# Side-chain replacements in a minibinder against CutA

The target is the bacterial divalent-cation tolerance protein CutA.

Target sequence: MGANCSEVVVFVTAATAEEAERLGLIIVESRLAACANVLNGIRSIFRWENKVNVENECLMLIKTTLERYPELEAVIRRHHSYSIPEIIALPVIAGSAPYLKWVRDETRK

Starting binder: SERAAIEEVERIARQILAGHLEAMGRMNNSEAGEKHKAVVEEAVKRFRQLGGELDQRKAERAAARAFDEVLRDAKEEYRRRNQ

A model of the two together, with the target as the first chain:
Amino acid sequence: MGANCSEVVVFVTAATAEEAERLGLIIVESRLAACANVLNGIRSIFRWENKVNVENECLMLIKTTLERYPELEAVIRRHHSYSIPEIIALPVIAGSAPYLKWVRDETRK
Amino acid sequence: SERAAIEEVERIARQILAGHLEAMGRMNNSEAGEKHKAVVEEAVKRFRQLGGELDQRKAERAAARAFDEVLRDAKEEYRRRNQ
Repeated sequence: MGANCSEVVVFVTAATAEEAERLGLIIVESRLAACANVLNGIRSIFRWENKVNVENECLMLIKTTLERYPELEAVIRRHHSYSIPEIIALPVIAGSAPYLKWVRDETRK
Repeated sequence: SERAAIEEVERIARQILAGHLEAMGRMNNSEAGEKHKAVVEEAVKRFRQLGGELDQRKAERAAARAFDEVLRDAKEEYRRRNQ
């Protein structure tokens, strides 16, 4: 069960809510993702060039499948304003069966 | 200052977009995303070529915000002219 997870949640950080929504529309319309949630108003705290920075950003929670993830990442990178965008996938180890089925159905080519 | 650097990046991004406003009003999401990425890259590049110093993510965010503001305005103008 857990060793063969087919669904993933992908976390993507975007510069603006507009960018996040645009990315979400692109990936959902192309069936690379079943759903994209946009959380506006996050605070990002990170170190870069030996300085700690604080920035206002947006977080995306994207529901898709492991099979679709490589193309999803490539499309996000192609349309993302950042040179090094945050894109990470976490496996769904358990979930509502009807919902997970819907995720798989909506991400078929 | 950091604020002044942010404003400079925003100004450069707007300069790159000057002359493209009508085309921007017609872009679909994929075209907008590709243009967004390209403009942000160019704006940050020009900013650094002029000796600008700003955290990379802050610079990219500044350019991204300016692009999205221009895009929103361009789409509003396109709709207004085509009603």

All structures and binding effects here are computed estimates that only experiments could confirm.

## Variant 1: L54A + E60N

Does L54A + E60N leave CutA bound more firmly than the starting design does?

Result: No, predicted binding is far weaker, and the start remains the running best. Binder E60 hydrogen-bonds to target S83 and rests against Y82, while binder L54 has no lasting contact. The variant cannot be placed reliably; asparagine may be too short to replace glutamate.

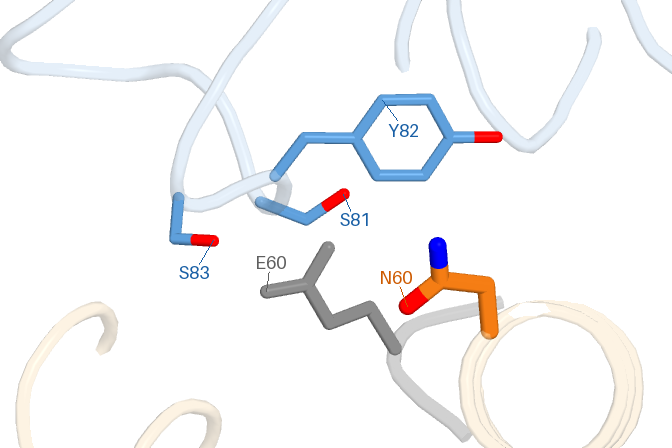
E60N overlaid on the earlier pose, with the old side chain gray, the new one orange and target S81, Y82 and S83 blue. The close-ups each come from a single predicted structure, whose polar contacts are dashed; the text goes by what most predictions agree on, which may be fewer bonds.

## Variant 2: E41Q + D55P

True or false: compared with the running best, E41Q + D55P changes binding very little.

Result: False; predicted binding improves, and both replacements are carried forward. Unlike E41, binder Q41 hydrogen-bonds to the target's S81 backbone and touches S83, plausibly because an amide can donate a hydrogen bond. Binder P55 gives up aspartate's bond to target N53 but stays against W48. Binder K37 also gains a bond to the target's Y82 backbone.

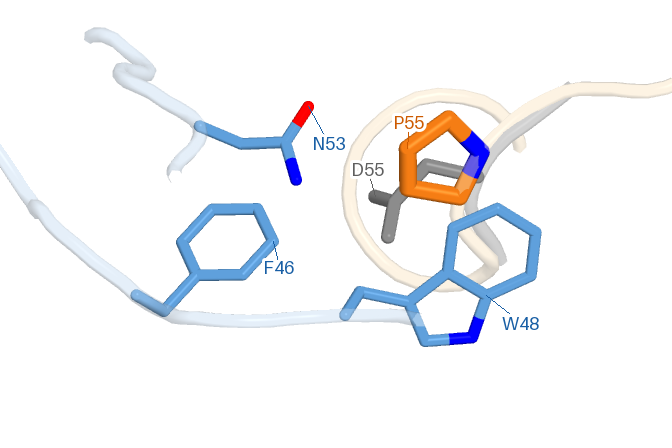
D55P beside target F46, W48 and N53.

## Variant 3: N29W + E34W

Can N29W + E34W be regarded as beneficial for engaging CutA?

Result: No, it is predicted to be highly detrimental and is dropped. Binder N29 lies against target R22 and I26, and binder E34 against target R78. No dependable pose emerges, perhaps because the tryptophans crowd these target helices.

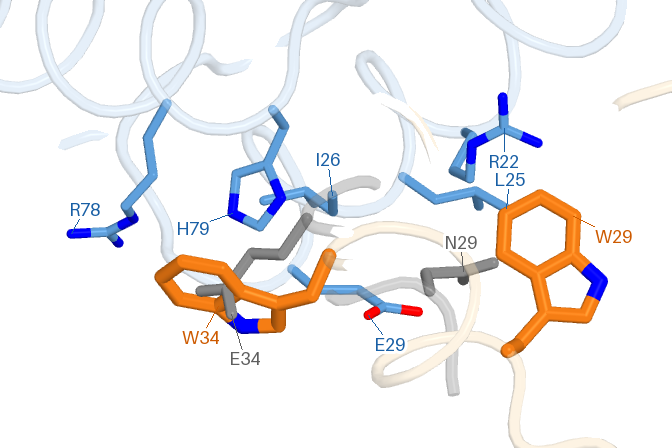
N29W + E34W near target R22, I26, R78 and H79.

## Variant 4: R57L + E60L

Would you expect R57L + E60L to hold CutA more firmly than the running best does?

Result: No, the modelled hold is far weaker, so neither replacement stays. Binder R57 forms salt bridges with target E57 and E86, and binder E60 bonds to target S83. Leucine side chains can do neither, which may explain why no convincing complex forms.

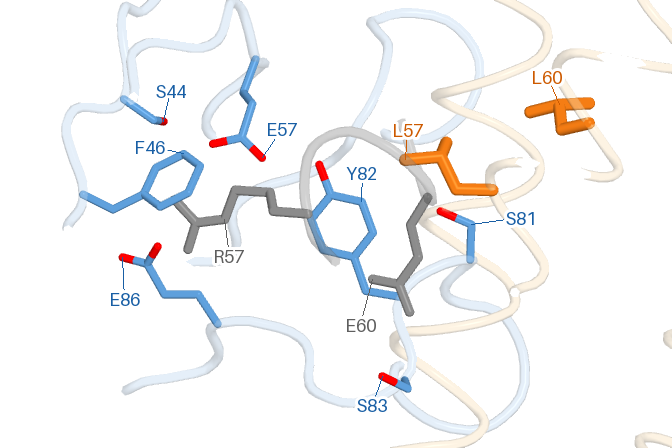
R57L + E60L overlaid on the earlier pose, near target F46, E57, S83 and E86.

## Variant 5: H36R + R65Y

True or false: H36R + R65Y makes little difference to binding.

Result: False; computed binding deteriorates sharply, and the pair is discarded. Binder H36 hydrogen-bonds to target R22, while binder R65 only grazes the target. An arginine at 36 might repel R22, but the variant's placement is too uncertain to tell.

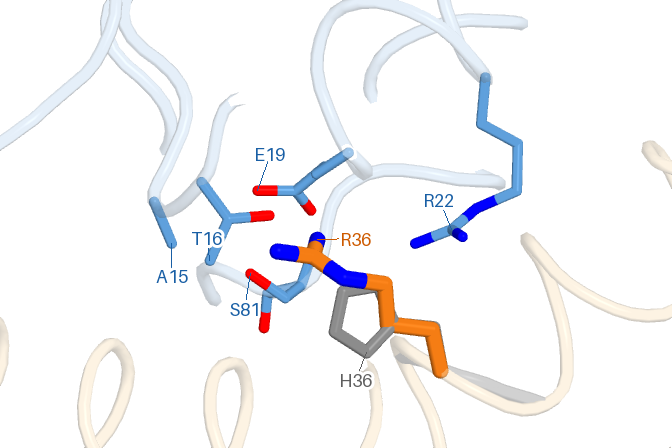
H36R overlaid on the earlier pose, near target E19, R22 and S81.

## Variant 6: Q41D + R72K

Is Q41D + R72K beneficial for target engagement?

Result: No, the predicted harm is large, and the running best stands. Binder D41 loses glutamine's bond to the target's S81 backbone, and binder K72 loses arginine's salt bridge with target E18. Both shorter side chains may lack the reach. Binder K37 also lets go of target H80.

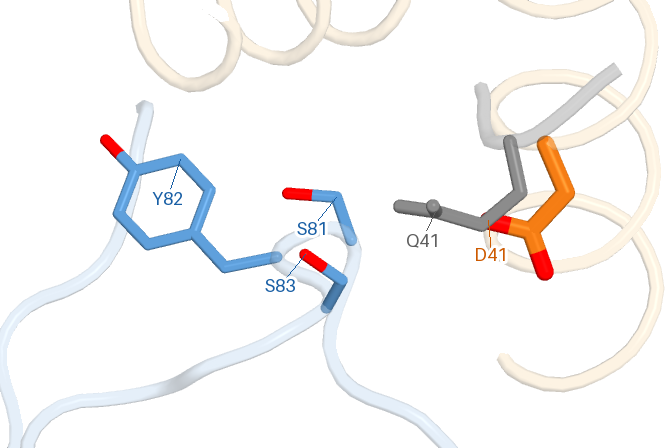
Q41D beside target S81, Y82 and S83.

## Variant 7: R57Q + R72W

Does R57Q + R72W grip CutA more firmly than the running best?

Result: No, less firmly in the prediction, so it is set aside. Binder Q57 still lies against target F46 and Y82, but a hydrogen bond to target E57 replaces the salt bridges. Binder W72 loses the link to target E18. These acidic patches appear to prefer positive partners.

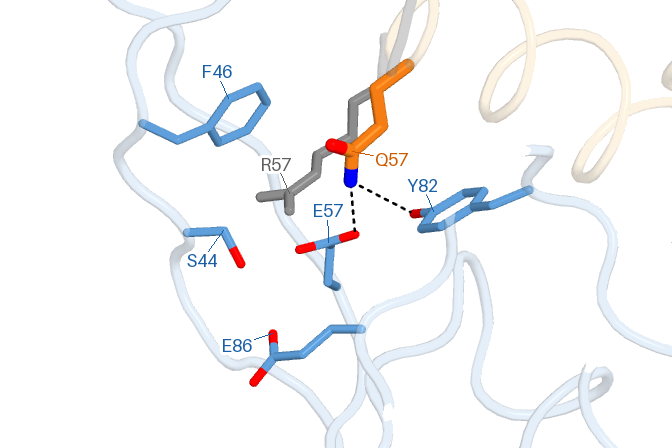
R57Q among target F46, E57, Y82 and E86.

## Variant 8: P55M + R61K

True or false: P55M + R61K leaves binding nearly unchanged.

Result: False; predicted binding deteriorates greatly, and neither replacement is kept. Binder R61 bonds to the backbones of target A15 and N56 and pairs with target E55, while binder P55 leans on target W48. The variant has no trustworthy pose; losing proline's rigidity or arginine's branched tip could contribute.

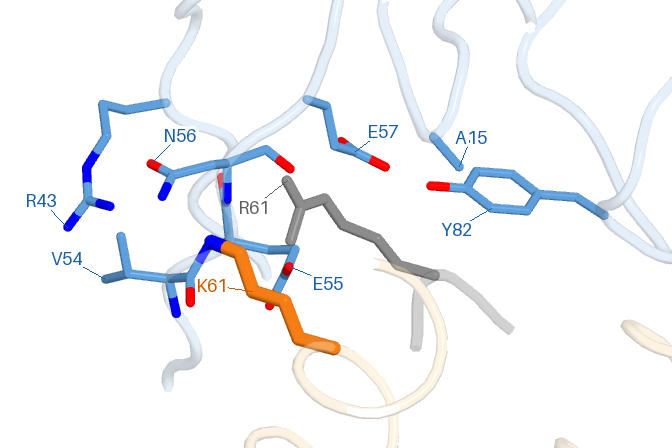
R61K overlaid on the earlier pose, near target A15, E55 and N56.

## Variant 9: Q41M + E60N

Can Q41M + E60N be considered helpful for binding?

Result: No, it is computed to be very harmful and is rejected. Binder Q41 and E60 both hydrogen-bond to the target's S81–S83 loop. Methionine lacks the amide and asparagine is shorter than glutamate, possibly explaining why no reliable arrangement appears.

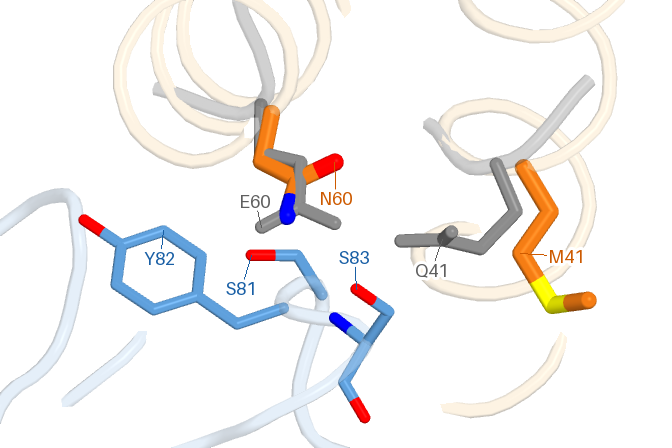
Q41M + E60N beside target S81, Y82 and S83.

## Variant 10: E34F + L71Y

Is CutA bound more firmly with E34F + L71Y than with the running best?

Result: No, modelled binding is weaker, so the running best stays. Binder F34 keeps contact with target R78 and adds H79, while binder Y71, like leucine, only brushes target R22. Removing a negative charge near R78 may outweigh the added packing.

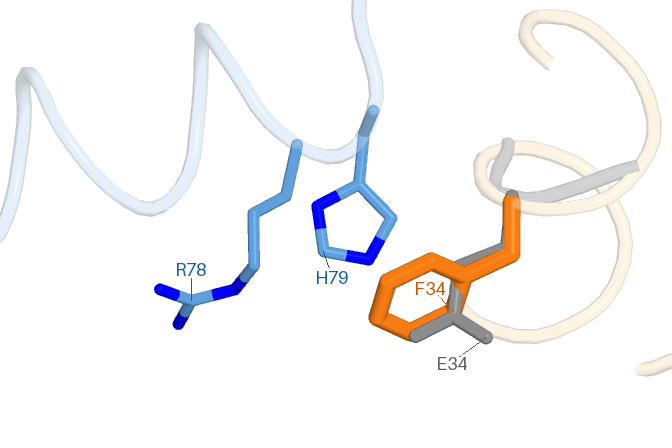
E34F beside target R78 and H79.

## Variant 11: P55V + K58F

True or false: P55V + K58F hardly affects binding.

Result: False; predicted binding falls steeply, and the pair is dropped. Binder K58 pairs with target E55 and bonds to the V54 backbone, while binder P55 sits against target W48. The variant's position is unresolved, but phenylalanine cannot supply lysine's charge, and valine may loosen the binder's loop.

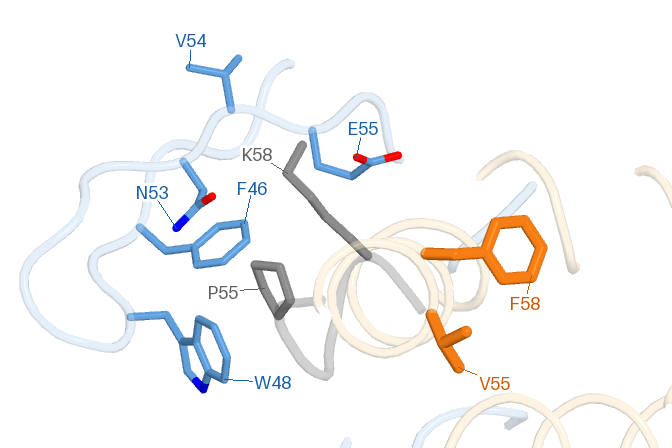
P55V + K58F overlaid on the earlier pose, near target W48, V54 and E55.

## Variant 12: A32L + E60N

Does A32L + E60N benefit engagement of CutA?

Result: No, it is predicted to be strongly detrimental and is not kept. Binder L32, like alanine, only skims target R22. Binder N60 still touches target Y82 but loses the bonds to S83, and binder Q41 loses its bond to target S81. This supports the idea that position 60 needs glutamate's reach or charge.

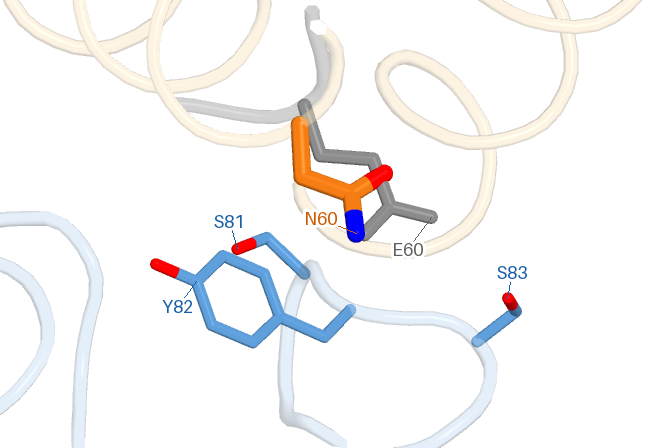
E60N beside target S81, Y82 and S83.

## Variant 13: N29H + Q41F

Would N29H + Q41F bind CutA more firmly than the running best?

Result: No, computed binding weakens, and neither replacement stays. Binder H29 keeps target I26 and trades R22 for L25. Binder F41 makes no lasting contact, suggesting that a ring cannot substitute for glutamine's hydrogen bond to target S81.

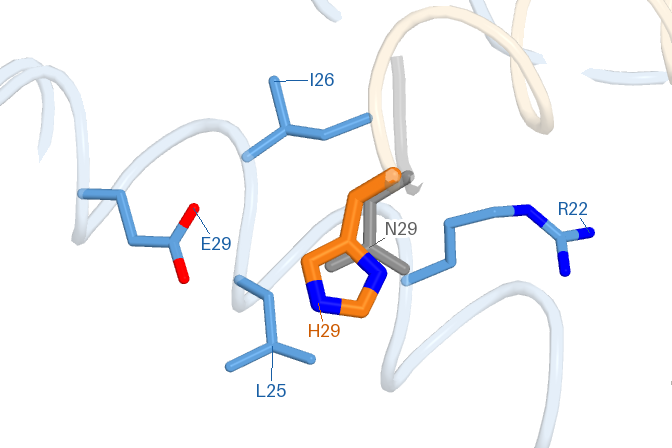
N29H near target R22, L25 and I26.

## Variant 14: N29L + K37R

True or false: N29L + K37R changes binding very little.

Result: False; modelled binding deteriorates severely, so the running best stands. Binder R37 preserves lysine's bonds to the target's H80 and Y82 backbones and packs more widely. However, binder L29 loses target R22 and I26, and binder S30 loses its bond to target H79. Either replacement might shift this binder helix.

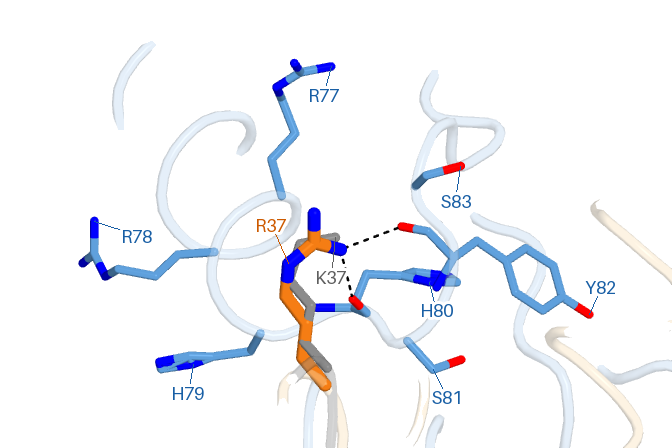
K37R beside target H79, H80, S81 and Y82.

## Variant 15: Q41E + R61K

Can Q41E + R61K be regarded as beneficial?

Result: No, it is predicted to be detrimental and is discarded. Returning binder position 41 to glutamate removes its contacts with target S81 and S83. Binder K61 keeps the backbone bonds to target A15 and N56 but loses the salt bridge with target E55, so charge alone seems insufficient.

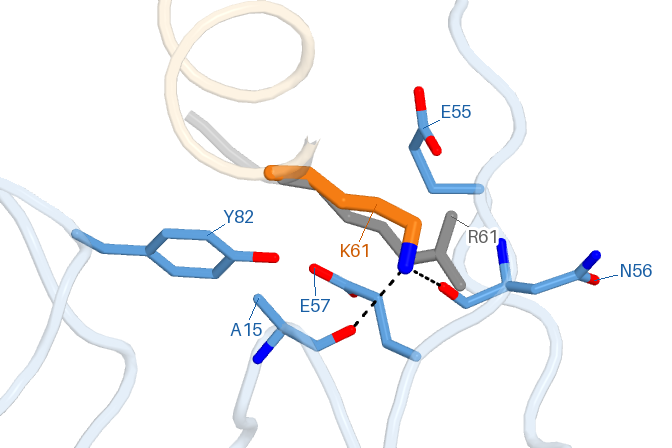
R61K near target A15, E55 and N56.

## Variant 16: R61Q + A64V

Does R61Q + A64V leave CutA more firmly bound than the running best does?

Result: No, far less firmly by prediction, and it is set aside. Glutamine removes the charge that pairs with target E55, while valine adds bulk where binder A64 just reaches target A15, T16 and S81. Without a credible pose, either cause remains conjecture.

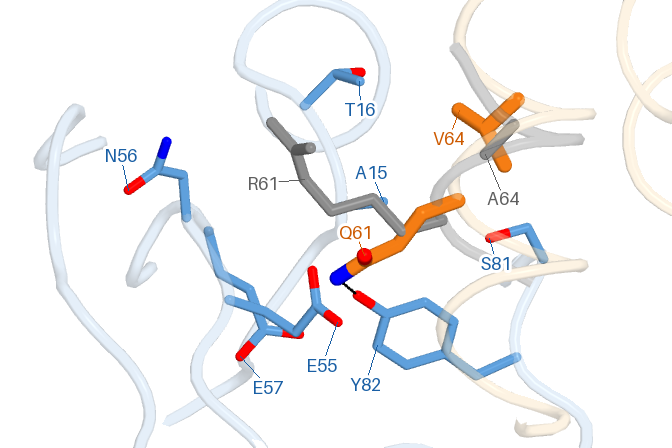
R61Q + A64V near target A15, T16, E55 and S81.

## Variant 17: H36A + E53R

True or false: compared with the running best, H36A + E53R barely alters binding.

Result: False; predicted binding improves, and both replacements are kept. Binder R53 forms a salt bridge with target E49, where glutamate had no steady partner, and binder P55 now also meets target F46. Binder A36 gives up histidine's bond to target R22. The loop's gains may outweigh that loss, or alanine may itself help.

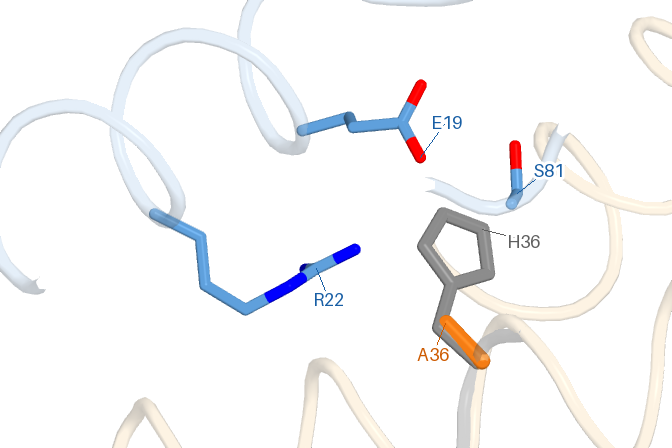
H36A near target E19, R22 and S81.

## What CutA wants from a binder

The best design carries H36A + E41Q + E53R + D55P and is predicted to bind far better than the start.

Final binder: SERAAIEEVERIARQILAGHLEAMGRMNNSEAGEKAKAVVQEAVKRFRQLGGRLPQRKAERAAARAFDEVLRDAKEEYRRRNQ

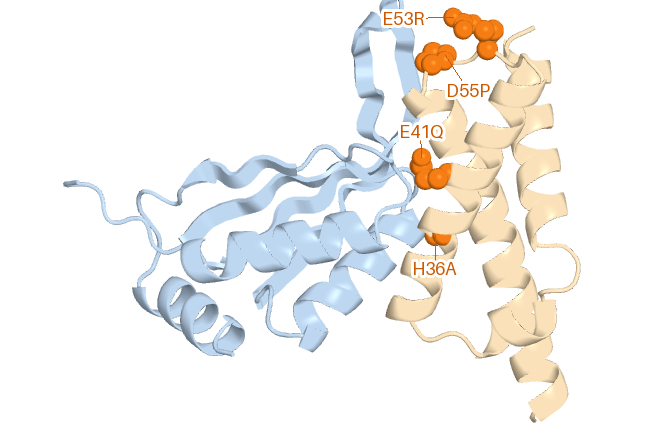
The final complex, with CutA pale blue, the binder pale orange and side chains changed from the start as orange spheres.

Replacements came in pairs, so preferences at single positions are inferences. Along the target's H80–S83 loop, the predictions favor long, hydrogen-bonding side chains: binder K37, Q41 and E60.

They also favor positive charges facing the target's glutamates. Binder R53, R57 and R72 meet target E49, E57/E86 and E18 respectively, while binder K58 and R61 share target E55. In return, binder E34 and D68 pair with target R78 and R22. Proline suits binder position 55, against target F46 and W48, and alanine suffices at binder position 36.

The predictions disfavor shortening the binder's polar side chains at 41, 60 and 61, neutralizing its salt bridges, and placing aromatic bulk at 29, 34 or 41. Even swaps between lysine and arginine appear only in variants with weaker predicted binding.